Researcher: The target is an SGNH hydrolase-type esterase domain-containing protein.

Target sequence: MRILFVGDSMTIGAAGDHTWRYRMWQHLTRTLPDGTVHVVGPRTALHEDSHRYADPGFPAHARAHLAGWGEGWLHMAPLIGRVVAEHDADTLLVSLGLIDLGFYTGPEETLANVEAFLARARAANPTLRAVLLPVIPNVRAASDPAFAAACAHFNTLLAKTVAEHAEPRSPLLLASAPEDWSPERDTYDGTHPSPEGEHRIAAAFADALHQAWAVGGPYRFTPVC

Starting minibinder: EEPESPDDIFREIFRKMHKKFGFEEMQKLFREFAKEADIEDKYEAFRELLEYFAEHNPSFKPVAKESKSLVPYISEENLEWFFQEFIGRGKRR

Structure prediction before any mutation:
Amino acid sequence: MRILFVGDSMTIGAAGDHTWRYRMWQHLTRTLPDGTVHVVGPRTALHEDSHRYADPGFPAHARAHLAGWGEGWLHMAPLIGRVVAEHDADTLLVSLGLIDLGFYTGPEETLANVEAFLARARAANPTLRAVLLPVIPNVRAASDPAFAAACAHFNTLLAKTVAEHAEPRSPLLLASAPEDWSPERDTYDGTHPSPEGEHRIAAAFADALHQAWAVGGPYRFTPVC
Amino acid sequence: EEPESPDDIFREIFRKMHKKFGFEEMQKLFREFAKEADIEDKYEAFRELLEYFAEHNPSFKPVAKESKSLVPYISEENLEWFFQEFIGRGKRR
């Protein structure tokens, strides 16, 4: 299984972060036989080309991704076909959309970029499978009803698109949004994941993989001990 | 007709920056601006950022001028988030 992480600032992380990619890697290595999972991708660094992950034991080969600070569906759609082909990715775990909705495109145009992304990824690998995470609104949504509505509208469109575009030979899943997401607990600045938020994002992907495809097991929310 | 929301105004300014410079050049200019900028007044800092972009591409000057008149209508939360996301000096309070 060749996993490509795709995302924005919530996925790439910054110097000193574990990232939800690390939480997911720990989960998969604990719940799957050795040699089952290969993390792939053209990038390995945190934001600003940093390699200072919070756990220096996070293996270099598991740090691979296609994520970028300030990037969205808009930016990843042109890249994904080449990356899937060059890295032989067969499983995408995708967390995008917050940056699009905040700074670039409204819900319907963002969804058009999702569709372009999926078409290009599948053209590169016709048996590709993917798990998409709904947008998790940040602290702005608490005080900006129009932005909260845009996030909800996009997530409704995304759910419909996932249902309509799922194929037996190229499975597509929508992960469940983390329940009881709290910007105070789950982010360190109202947007970017804290250790608690990293676990909740990883759990959403891990539970989707397990429930739909029997990959790994149920996520265990076990901080450092 | 219905007035534009602050969110629509901000996305329009950002689209014009992105169209004129592209993603890589925008990120480069954001990083350069961040090294020198005083971001205590985020509205003033964003106006200065538009001027910084115009200095690097004179064809952006008309867009910068038009966009500066719209800056007061951008929501405070969206500017705070923009600085956290693109300039790297997000405020913790």

Modeller: The structures are computed, so every effect on binding is a prediction, not a measurement.

Researcher: The first mutant has F23->H and F86->I. Binder F23 rests against target G70, E71 and H75, and F86 against target G70 and F103. What happens?

Modeller: The modelled interface deteriorates. H23 hydrogen-bonds to target E71 and H75, but I86 keeps only F103. A beta-branched side chain may fit poorly at 86, though either edit could be responsible.

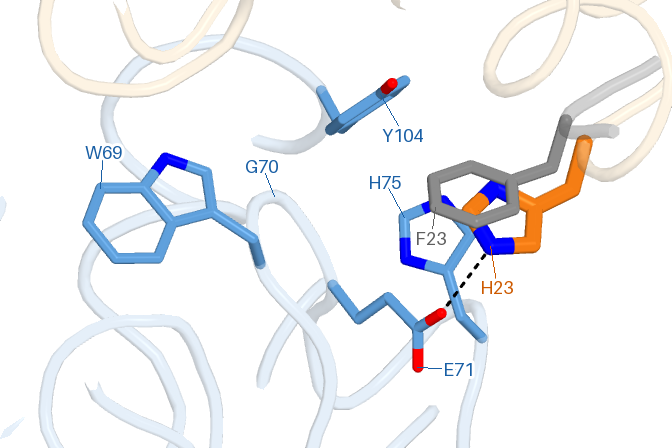
F23->H near target E71 and H75, with old side chains gray, new ones orange and target residues blue. Dashes in these pictures mark polar contacts in a single prediction; a bond that most other predictions lack is treated as absent in the text.

Researcher: What about F14->Y with R15->W? In the binder's first helix, F14 lies against target F103 and Y104, while R15 forms a salt bridge with target E109.

Modeller: That is a large predicted loss. Y14 no longer touches target Y104, and W15 trades the salt bridge for contact with L74 and Y104. The added hydroxyl and bulky indole may sit badly around Y104.

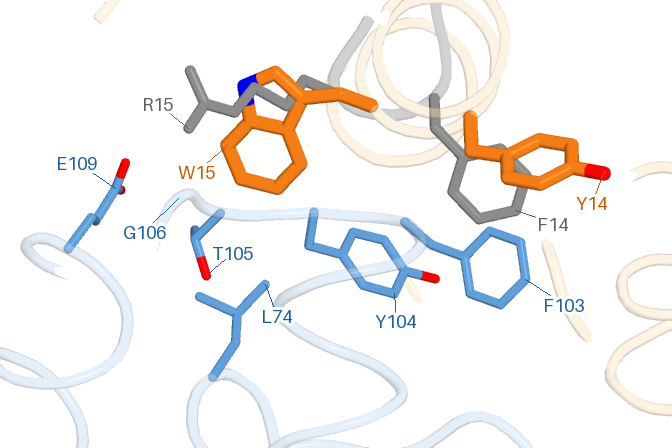
R15->W and F14->Y beside target L74, F103, Y104 and E109.

Researcher: Next are R11->I and E85->A. R11 hydrogen-bonds to the target L101 backbone and lies along F103 to T105. E85, in the binder's fifth helix, hydrogen-bonds to target S9, H192 and W69 and touches I99.

Modeller: This is expected to be a much weaker binder. I11 touches only target F103. A85 meets F103 and makes backbone bonds with W69 and G70, but cannot bond to S9 or H192. Removing polar anchors from both helices probably explains it.

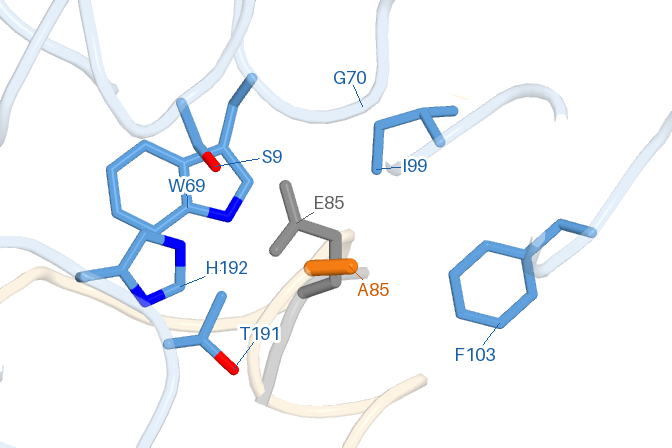
E85->A near target S9, W69, G70 and H192.

Researcher: And D7->Y with E85->R? Binder D7, in a loop, pairs with target R140, and E85 has its bonds to target S9 and H192.

Modeller: It is far inferior by the score. Y7 gives up the salt bridge for target L101, A146, F147 and A150, while binder R11 loses its L101 bond. R85 keeps target S9 but not H192, suggesting that a long, positive side chain suits this site poorly.

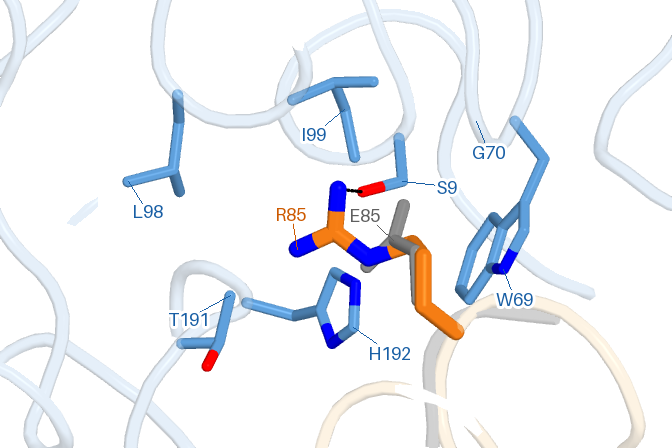
E85->R among target S9, W69, I99 and H192.

Researcher: How about S5->L, E80->D and Q84->K? S5 and E80 have no lasting target contact, and Q84 hydrogen-bonds to the target D189 backbone.

Modeller: The modelled interface improves, and this becomes the template. L5 and D80 stay clear of the target. K84 keeps the bond and also lies against D189, where its positive charge plausibly helps. Binder D8 takes over the target R140 salt bridge from D7. No edit can be credited alone.

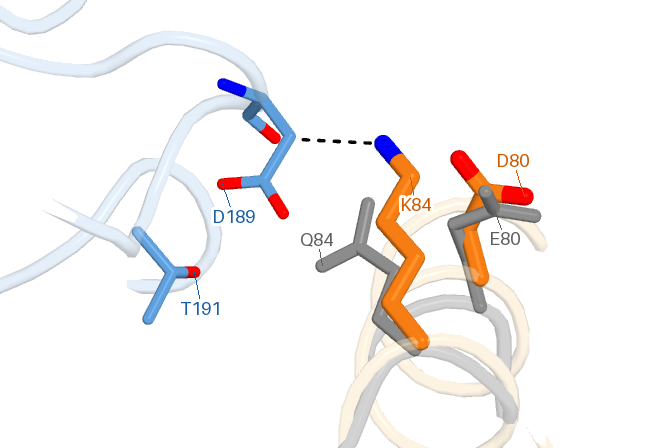
Q84->K and E80->D with target D189 and T191.

Researcher: On that template, what do K84->L and E85->D do? They replace the lysine at target D189 and the glutamate reaching target S9 and H192.

Modeller: They bring a predicted loss, and the binder shifts position. L84 still touches target D189 but loses the hydrogen bond. D85 bonds to N138 and T191 in place of S9 and H192. Aspartate keeps the charge but seems too short to reach the original partners.

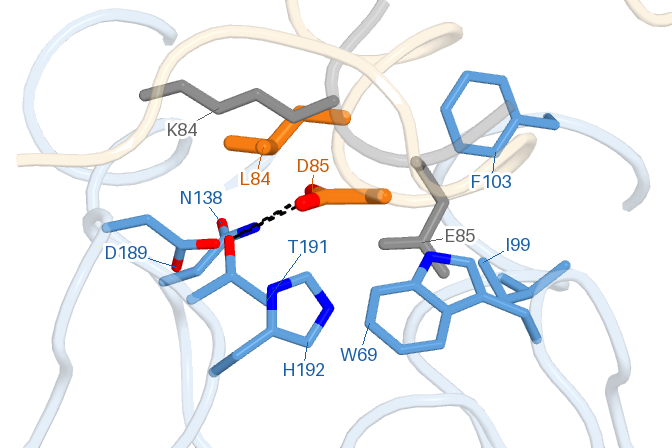
E85->D and K84->L near target N138, D189, T191 and H192.

Researcher: Now take D7->T and F10->M. D7 is by now free of the target, and F10 leans on target F103.

Modeller: This is expected to be a stronger binder, so both edits carry forward. T7 stays free and M10 still meets target F103. Binder E85 gains a bond to the target G70 backbone, while binder R15 loses its salt bridge. Flexible methionine may let the binder settle better, but the contacts give no clear explanation.

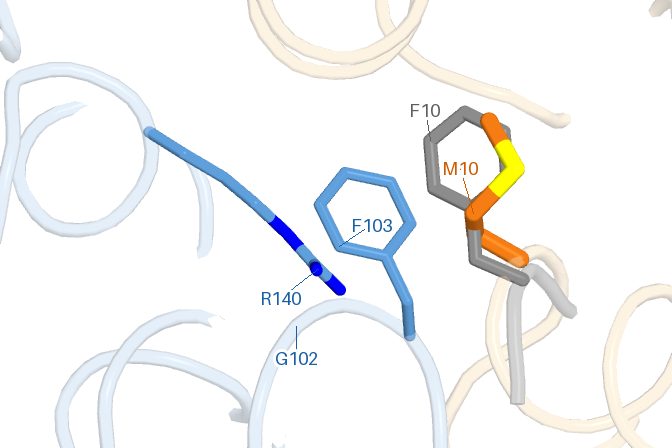
F10->M beside target G102, F103 and R140.

Researcher: What of M10->Q with E85->Q? M10 sits on target F103, and E85 bonds to target S9, H192, W69 and G70.

Modeller: The mutant is inferior by the score. Q10 only grazes target F103. Q85 retains the S9 and H192 bonds but loses G70. Either a polar group beside the F103 ring or the missing negative charge could be the cost.

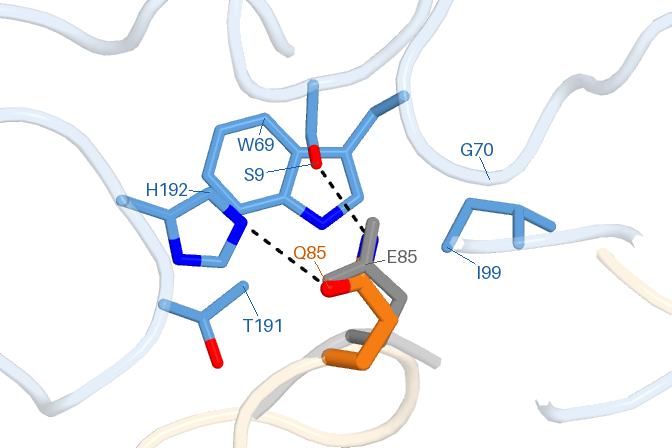
E85->Q among target S9, W69, G70 and H192.

Researcher: Then F23->S and F86->M? In this template, F23 touches target H75, and F86 covers target G70 and F103.

Modeller: The prediction is essentially unchanged, and the template stays. S23 hardly reaches the target, while M86 keeps both G70 and F103. Apparently the ring at 23 is dispensable, and an unbranched hydrophobic chain can fill 86.

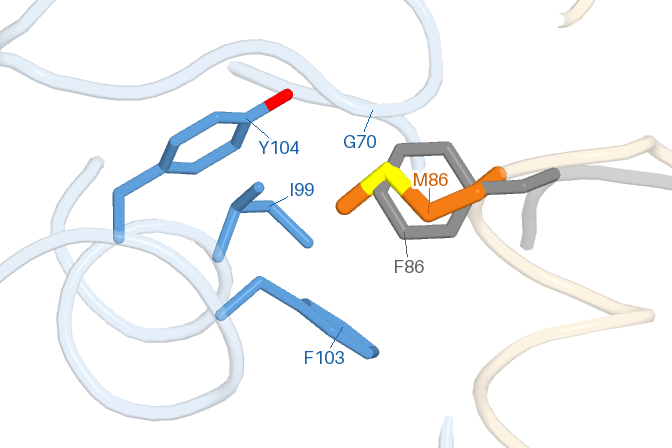
F86->M next to target G70 and F103.

Researcher: How do R11->N and F14->L fare? R11 bonds to the target L101 backbone and runs along F103 to G106, and F14 contacts target F103 and Y104.

Modeller: The modelled interface deteriorates. N11 bonds to the backbone of target L101, F103 and Y104, yet no longer covers T105 or G106. L14 keeps both aromatic neighbours. The smaller side chains probably bury less surface than the new bonds can make up for.

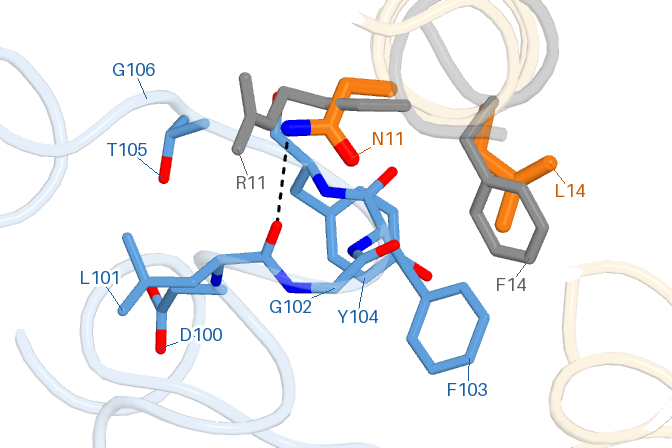
R11->N and F14->L along target L101 to G106.

Researcher: Consider E77->G and F86->V. E77 hydrogen-bonds to target S143, and F86 lies on target G70 and F103.

Modeller: A weaker binder is expected, in a shifted pose. G77 loses touch with the target, V86 keeps both neighbours, and binder D8 parts from target R140. Glycine may loosen the helix, and valine may underfill the space at 86.

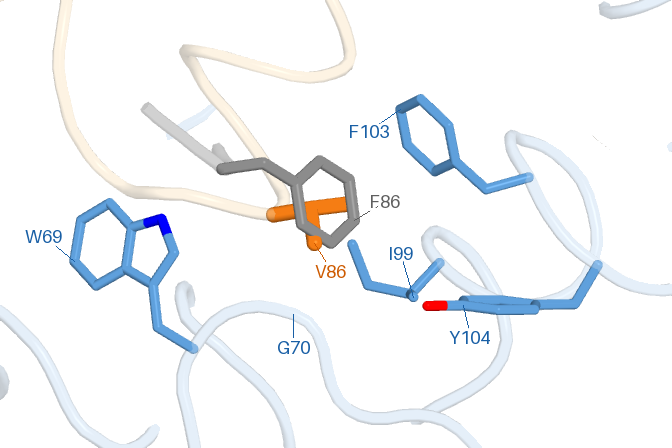
F86->V near target G70 and F103.

Researcher: And M10->L with W81->Y? M10 meets target F103, while W81 nestles among target L98, G102, F103, N138, R140, F147 and T191.

Modeller: The predicted loss is large. L10 scarcely reaches target F103, and Y81 retains only F103, N138 and R140. Tyrosine's hydroxyl may be unwelcome near the nonpolar L98 and F147, although the edit at 10 could share the blame.

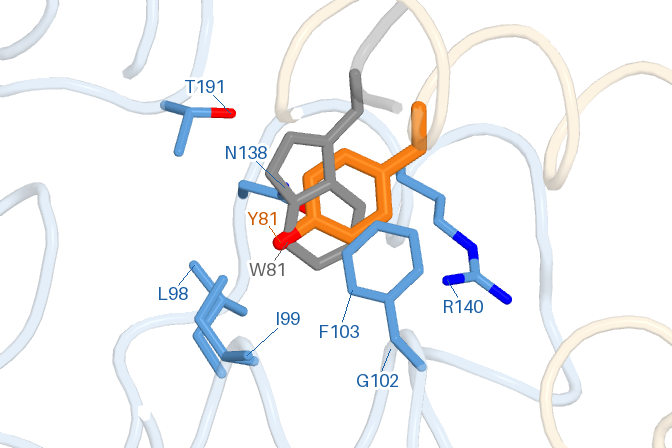
W81->Y among target L98, F103, N138 and R140.

Researcher: What about F23->M, N78->Y and K84->L? These residues touch target H75, R140 and D189, respectively.

Modeller: It comes out inferior by the score. M23 adds target Y104, and Y78 bonds to R140 and the G102 backbone. However, L84 again loses the D189 bond, and binder E77 leaves target S143. Both mutants with L84 fall behind, which hints that lysine matters without proving it.

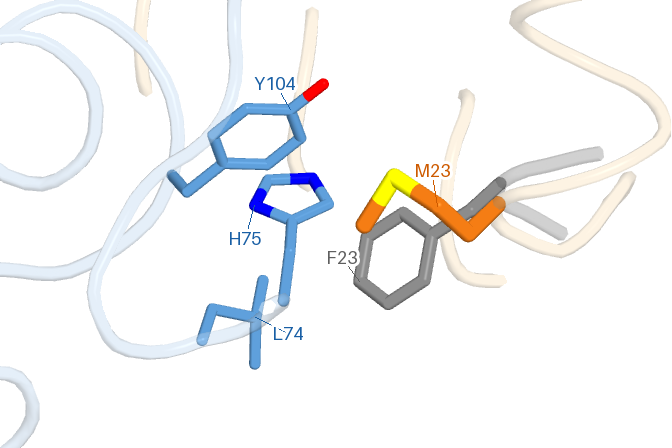
F23->M beside target L74, H75 and Y104.

Researcher: Next come F23->E and N78->T. F23, in the binder's second helix, rests on target H75, and N78 on target R140.

Modeller: This is a predicted gain and the new template. E23 hydrogen-bonds to target H75 and Y104, T78 bonds to R140, and binder M26 and Q27 also engage Y104. Glutamate plausibly suits the ring NH and hydroxyl donors here, though its share cannot be separated from that of T78.

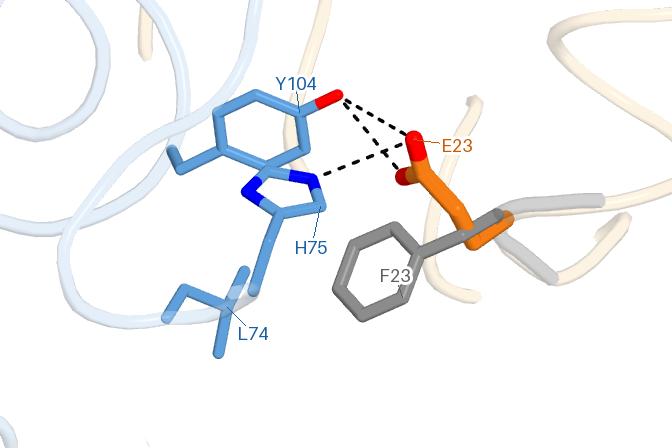
F23->E next to target L74, H75 and Y104.

Researcher: Do K65->D and E77->A matter? K65 is off the interface, while E77 touches target V139 and bonds to S143.

Modeller: The mutant is about level by the score and is not kept. D65 remains away from the target, and A77 only brushes it. The S143 bond appears expendable, so the earlier G77 mutant more likely suffers from glycine itself or from V86.

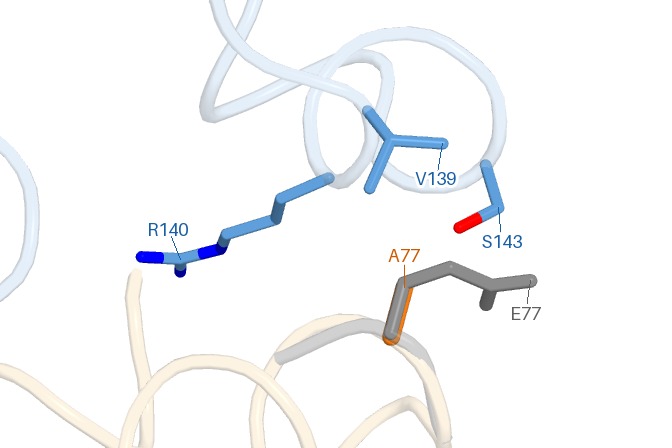
E77->A near target V139, R140 and S143.

Researcher: What about H18->L and F86->D? H18 lies against target Y104, and F86 against target G70 and F103.

Modeller: The modelled interface deteriorates sharply. L18 makes only faint contact with target Y104, binder E23 also loses Y104, and D86 disengages from the target. A short, charged side chain probably cannot replace the hydrophobic cover over F103.

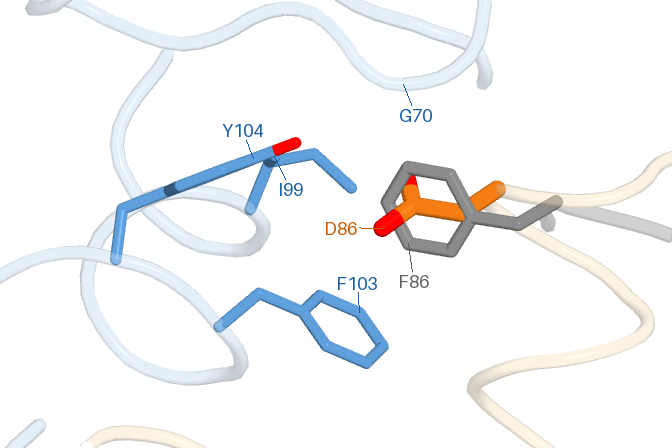
F86->D with target G70, I99, F103 and Y104.

Researcher: And K16->H, W81->F and R89->L? Only W81 holds the target, in the pocket lined by L98, F103 and F147.

Modeller: Predicted binding hardly moves, so the template stands. H16 and L89 make no lasting contact. F81 loses target G102, R140 and F147, but keeps L98 and gains I99. A smaller ring seems acceptable, which fits the idea that tyrosine's hydroxyl is a liability.

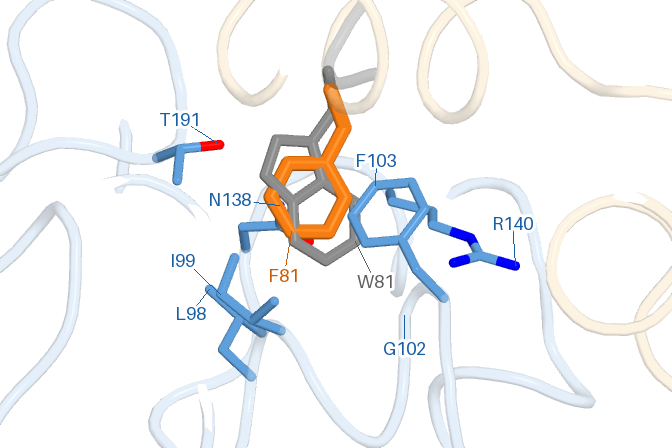
W81->F among target L98, I99, F103 and N138.

Researcher: How about R15->M with E77->M? R15 now just skims target F103 and Y104, and E77 contacts target V139 and S143.

Modeller: There is no real predicted gain or loss, and neither edit is kept. M15 settles against target Y104, while M77 keeps V139 without the S143 bond. Both positions seem to tolerate a flexible nonpolar chain.

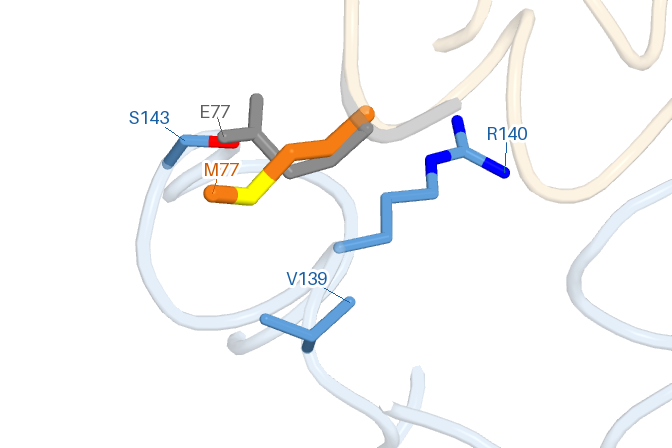
E77->M beside target V139, R140 and S143.

Researcher: Which design is best overall?

Modeller: The template carrying S5->L, D7->T, F10->M, F23->E, N78->T, E80->D and Q84->K. It is far superior to the start by the score, and its interface is modelled with confidence.

Final sequence: EEPELPTDIMREIFRKMHKKFGEEEMQKLFREFAKEADIEDKYEAFRELLEYFAEHNPSFKPVAKESKSLVPYISEETLDWFFKEFIGRGKRR

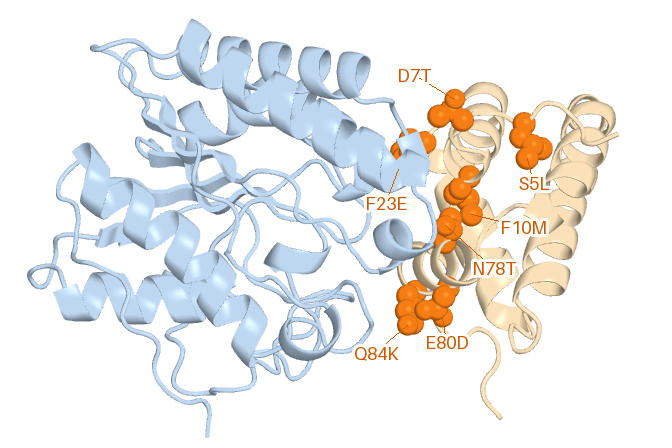
The final complex, with the target pale blue, the binder pale orange and side chains that differ from the start as orange spheres.

Researcher: What does this target want from a binder?

Modeller: The predictions favor hydrophobic cover over target F103 and Y104, from binder M10, F14, F82 and phenylalanine or methionine at 86, with H18 alongside. They favor tryptophan or phenylalanine at binder 81, in the pocket by target L98.

Polar anchors surround that core. Binder E85 reaches target S9 and H192, and binder R11 follows the target backbone from L101. Binder K84 meets target D189, binder E23 meets target H75 and Y104, and binder D8 and T78 hold target R140. Binder positions 15 and 77 look more forgiving.

Because the edits come in groups, the warnings are inferences. The predictions argue against replacing binder E85, shortening R11, or placing tyrosine at 81, leucine at 84, or a charged or beta-branched residue at 86.